Scientist: The target is a PaaI family thioesterase from Corynebacterium massiliense: MDTANHSATVNPAGKDTPPRSLTQLLQAAHQRDLNRDELAAVNAASTGLEALLGVRWTYLGPREARAEVELTGQLHQPFGATHGGTYAALAETVGSAASVAAAGRPMVGVNNSTDFLRPTSDGVLEARAVPCHLGRRTHLWEVTLTHDGRVVAVSRLRTMALDG

The starting design is an 80-residue minibinder: MNEELKDKWDDLTYEAYRAIFKDPDPKVLKKLLKDMEELAEEIKKNMGGDDPRAMRILYEETQKYKALLRAAIAEKEANS

How does it sit?

Colleague: Helices 1 and 3 lie against the target's strands and adjoining loops. Every residue we discuss above position 100 is the target's, and the rest are the binder's. On helix 1, W9 rests against H133, T138 and L140, D10 and D11 meet the G135 to T138 stretch, and Y14 and Y17 cover M160. On helix 3, E60 pairs with R156, and E61 with R156 and R158. All structures and outcomes here are computed predictions, unconfirmed by experiment.

Scientist: What does D10P/I57Q/E60Q do?

Colleague: It ranks far lower than the start, with no reliable placement. D10 loses the side chain that hydrogen-bonds to the T138 backbone, while helix 3 gives up a hydrophobic partner for C132 and an acidic one for R156. Proline may also distort helix 1, but the causes can't be separated.

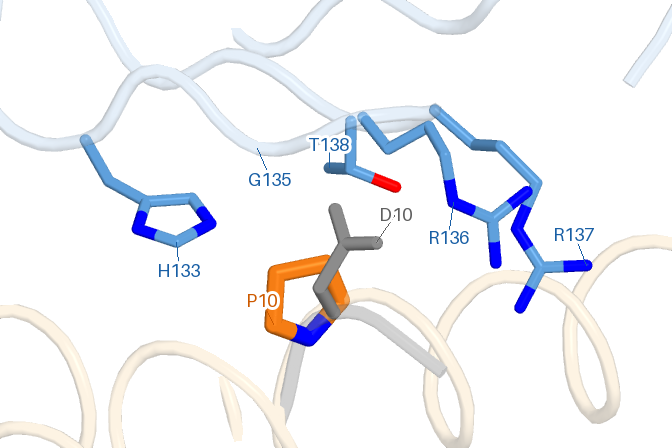
D10P, overlaid on the earlier pose near G135 to T138, with the old side chain gray, the new one orange and target residues blue. These views use one predicted model apiece and draw its polar contacts as dashes; the description keeps to bonds found in a majority of the models.

Scientist: And A54L, on helix 3?

Colleague: Predicted affinity increases. Alanine has no consistent target contact, whereas leucine grazes C132 and H133, perhaps adding a little hydrophobic cover. Although the D11 salt bridge to R136 and the I57 contact with C132 disappear, this becomes the best design so far.

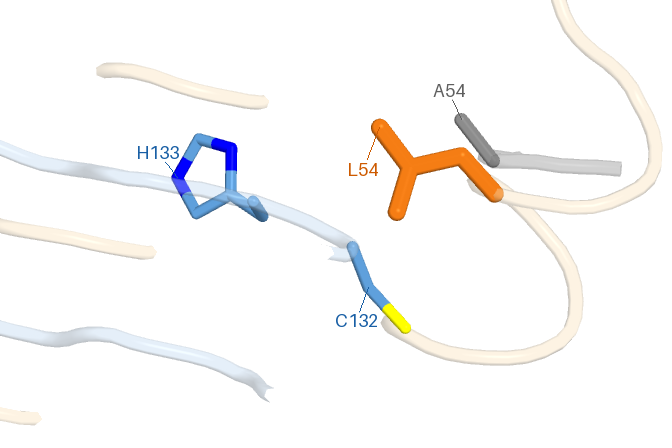
A54L beside target residues C132 and H133.

Scientist: What about adding R18S/E61H/Y65I?

Colleague: That candidate ranks far lower. R18 on helix 1 loses its salt bridge to D163. H61 hydrogen-bonds to R158 but lacks glutamate's bridges to R156 and R158, and I65 loses tyrosine's hold on R158. Lost charge pairing is a plausible cause.

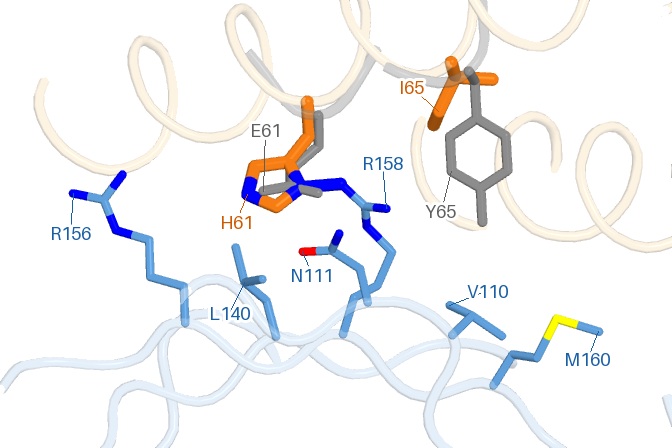
E61H and Y65I with target residues L140, R156 and R158.

Scientist: How does L68E fare?

Colleague: It is predicted to weaken binding. This helix 3 leucine has no lasting target contact, and glutamate gains a salt bridge to R158. That looks favorable, so the contacts don't explain the result.

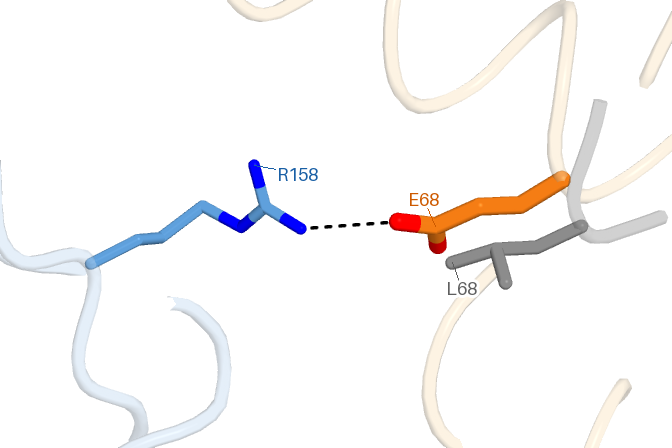
L68E and target residue R158.

Scientist: And R18S alone?

Colleague: The ranking is essentially unchanged, and R18 stays. Serine gives up the bridge to D163, so that pairing seems dispensable.

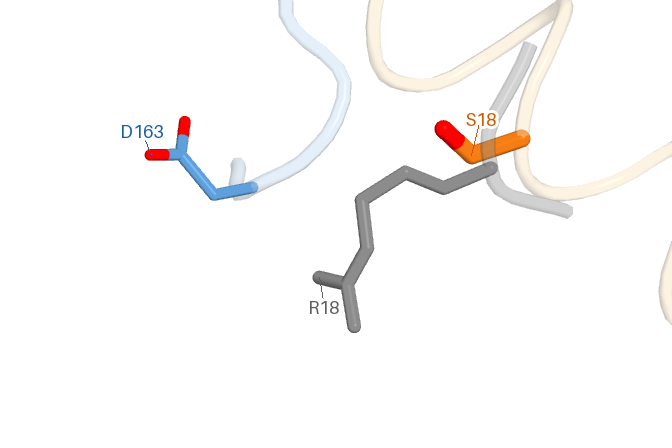
R18S and target residue D163.

Scientist: What about E61H alone?

Colleague: Predicted affinity decreases sharply, and the binder's position becomes uncertain. Glutamate lies against L140 and pairs with R156 and R158, charges that a mostly neutral histidine would complement poorly. This mutation could account for the drop with R18S/E61H/Y65I.

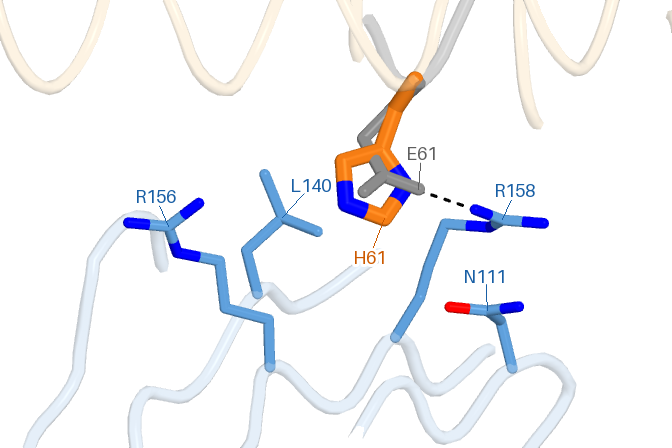
E61H among target residues L140, R156 and R158.

Scientist: What happens with W9Y/Y65I/L68E?

Colleague: It ranks far higher and, with L54 retained, becomes the best design so far. Y9 keeps tryptophan's contact with H133 but leaves T138 and L140. I65 lies against R158 without tyrosine's hydrogen bond, and E68 forms a salt bridge to that arginine. Elsewhere, D10 gains a hydrogen bond to T138, and Y17 to R158. Since L68E alone ranks lower, either its effect depends on its neighbors or the other mutations outweigh it. None can take sole credit.

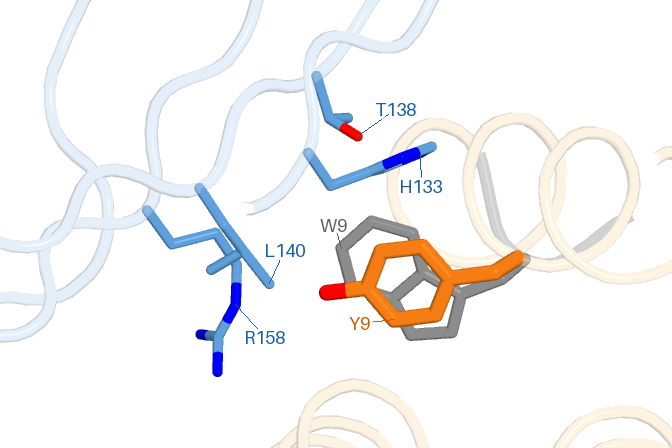
W9Y with target residues H133, T138 and L140.

Scientist: From there, what does Y9H/Y14I/L58R do?

Colleague: It is predicted to weaken binding greatly, and no dependable pose emerges. Y9 and helix 3's L58 both contact H133, while Y14 spreads over R137, M160 and G164. More polar groups near H133, or the missing ring at 14, may disrupt that packing.

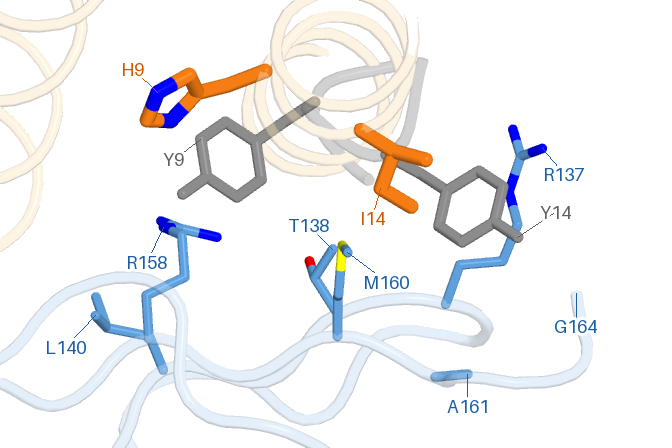
Y14I and Y9H with target residues R137, T138, L140, M160 and G164.

Scientist: And F21M, on helix 1?

Colleague: Predicted affinity holds about level, so F21 stays. Phenylalanine touches V110 and M160, and methionine keeps only M160, suggesting the V110 contact adds little.

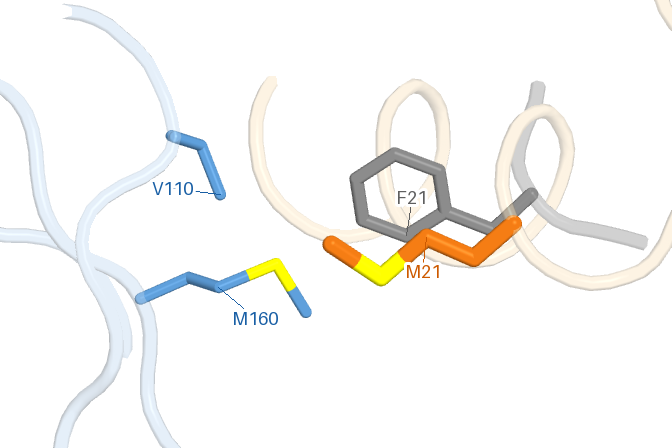
F21M beside target residues V110 and M160.

Scientist: How about Y9F/L58K/K64I?

Colleague: This candidate ranks lower. F9 and K58 still contact H133, with lysine adding a hydrogen bond, and I64 on helix 3 removes a positive charge near R158. These changes look harmless or helpful, leaving the decline unexplained.

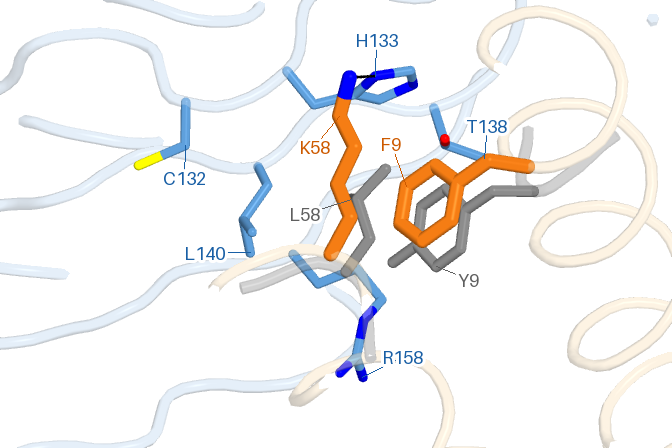
Y9F and L58K with target residues C132, H133, T138 and L140.

Scientist: What does D10Q do?

Colleague: Predicted affinity decreases steeply. Aspartate hydrogen-bonds to the backbone of R136, R137 and T138, and to the T138 side chain. Glutamine touches G135 and T138 but makes none of those bonds, and the E15 bridge to R137 goes too. The loop probably cradles a short carboxylate in a way a longer, neutral amide can't match.

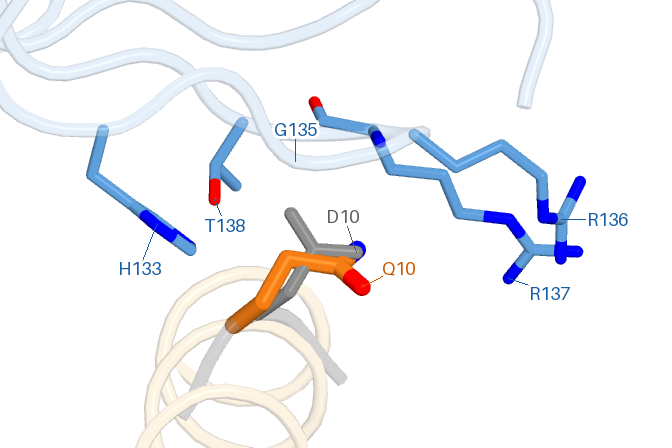
D10Q with target residues G135, R136, R137 and T138.

Scientist: And Y14F?

Colleague: It ranks about the same, and Y14 is kept. The ring still meets R137 and M160 but loses G164, including the backbone hydrogen bond. The hydroxyl therefore appears optional.

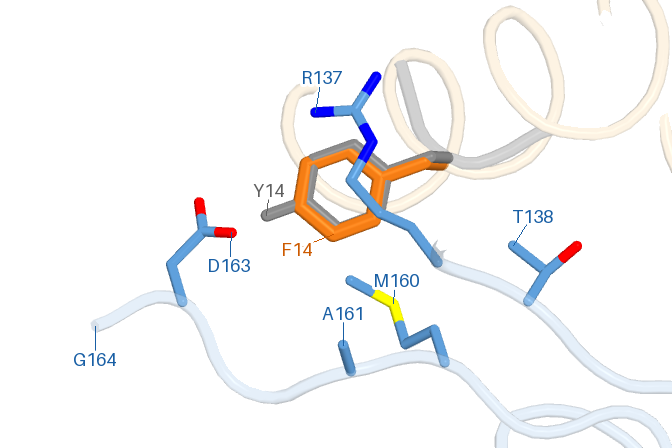
Y14F near target residues R137, M160 and G164.

Scientist: What about D10Y/Y17D/I57W?

Colleague: The ranking falls a long way, with no trustworthy placement. Tyrosine replaces the aspartate that grips the loop, D17 puts charge where a ring meets V110, R158 and M160, and W57 adds bulk near R156. Given D10Q, losing D10 may be enough, though the others could contribute.

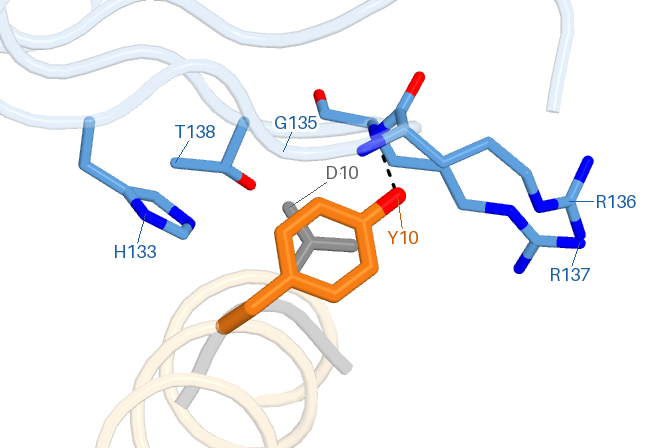
D10Y with target residues H133 and G135 to T138.

Scientist: How does F21L compare?

Colleague: There is little change in predicted affinity, so F21 remains. Leucine loses V110 and only brushes M160. Together with F21M, this suggests some freedom among hydrophobic side chains here.

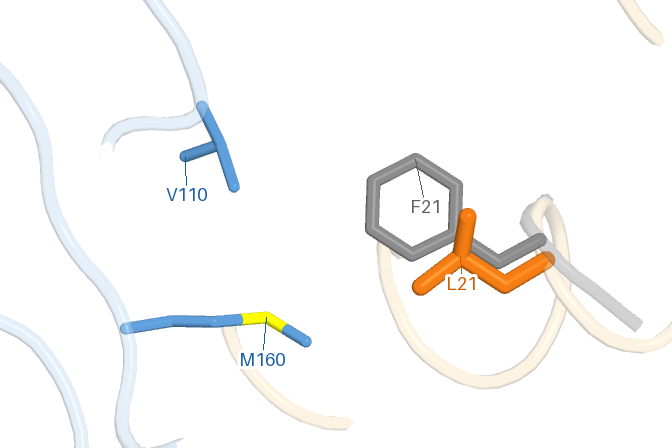
F21L beside target residues V110 and M160.

Scientist: And Y17A?

Colleague: It is predicted to strengthen binding and becomes the best design so far. Alanine keeps the M160 contact while giving up V110 and R158, hydrogen bond included. E61 now also rests against R158, so removing the ring may let that arginine settle against helix 3.

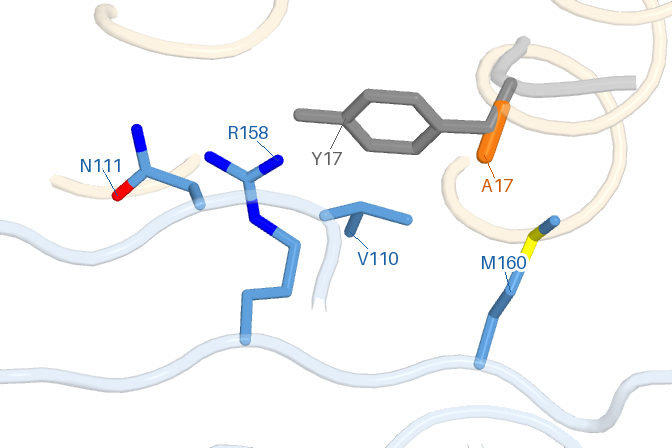
Y17A with target residues V110, R158 and M160.

Scientist: What does T13A/E42Q/E61Y do?

Colleague: Predicted affinity decreases. On helix 1, alanine keeps only a trace of threonine's contact with T138. Position 42, on helix 2, makes no stable target contact either way. Y61 still lies against L140 and R158 but can't form the salt bridge, and K64 loses its hydrogen bond to S113. The lost charge is a likely contributor, consistent with E61H, though it isn't isolated here.

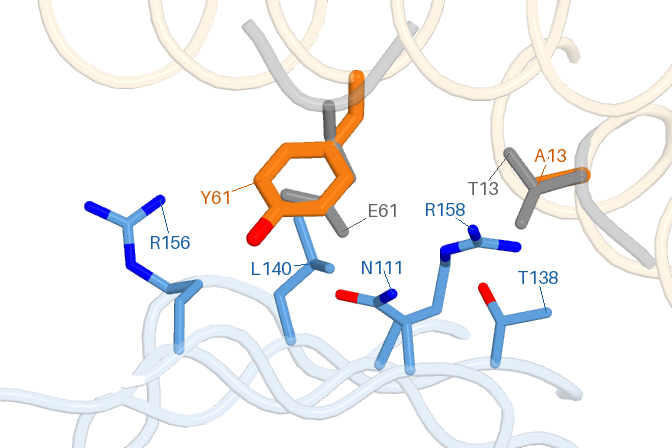
E61Y and T13A with target residues T138, L140 and R158.

Scientist: Which design is best overall?

Colleague: The one carrying W9Y/Y17A/A54L/Y65I/L68E, which ranks far higher than the start and has a confidently predicted interface: MNEELKDKYDDLTYEAARAIFKDPDPKVLKKLLKDMEELAEEIKKNMGGDDPRLMRILYEETQKIKAELRAAIAEKEANS

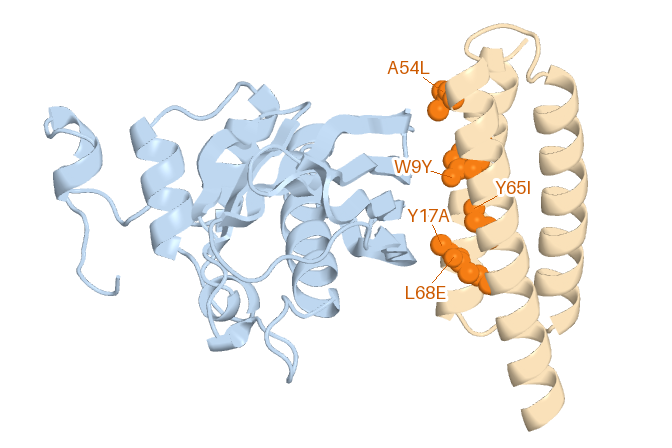
The final complex, with the target pale blue, the binder pale orange and side chains that differ from the start as orange spheres.

Scientist: So what does this target want from a binder?

Colleague: The predictions favor precisely placed acids on this arginine-rich surface. The clearest are aspartate at 10, hydrogen-bonded to the backbone from R136 to T138, and glutamate at 61, paired with R158. D11 and E15 add salt bridges to R137.

Around them, the top design has Y9 and L58 against H133, T13 against T138, and I57 against C132 and R156. The predictions prefer leucine to alanine at 54 and alanine to tyrosine at 17. They accept tyrosine or phenylalanine at 14 and several hydrophobic residues at 21. I65 and E68, both meeting R158, are favored as a set with Y9.

They argue against replacing D10 or E61, and against changing the H133 packing residues and the ring at 14 together. Nor does an extra polar contact guarantee a gain: E68 introduced alone makes a salt bridge and still ranks lower.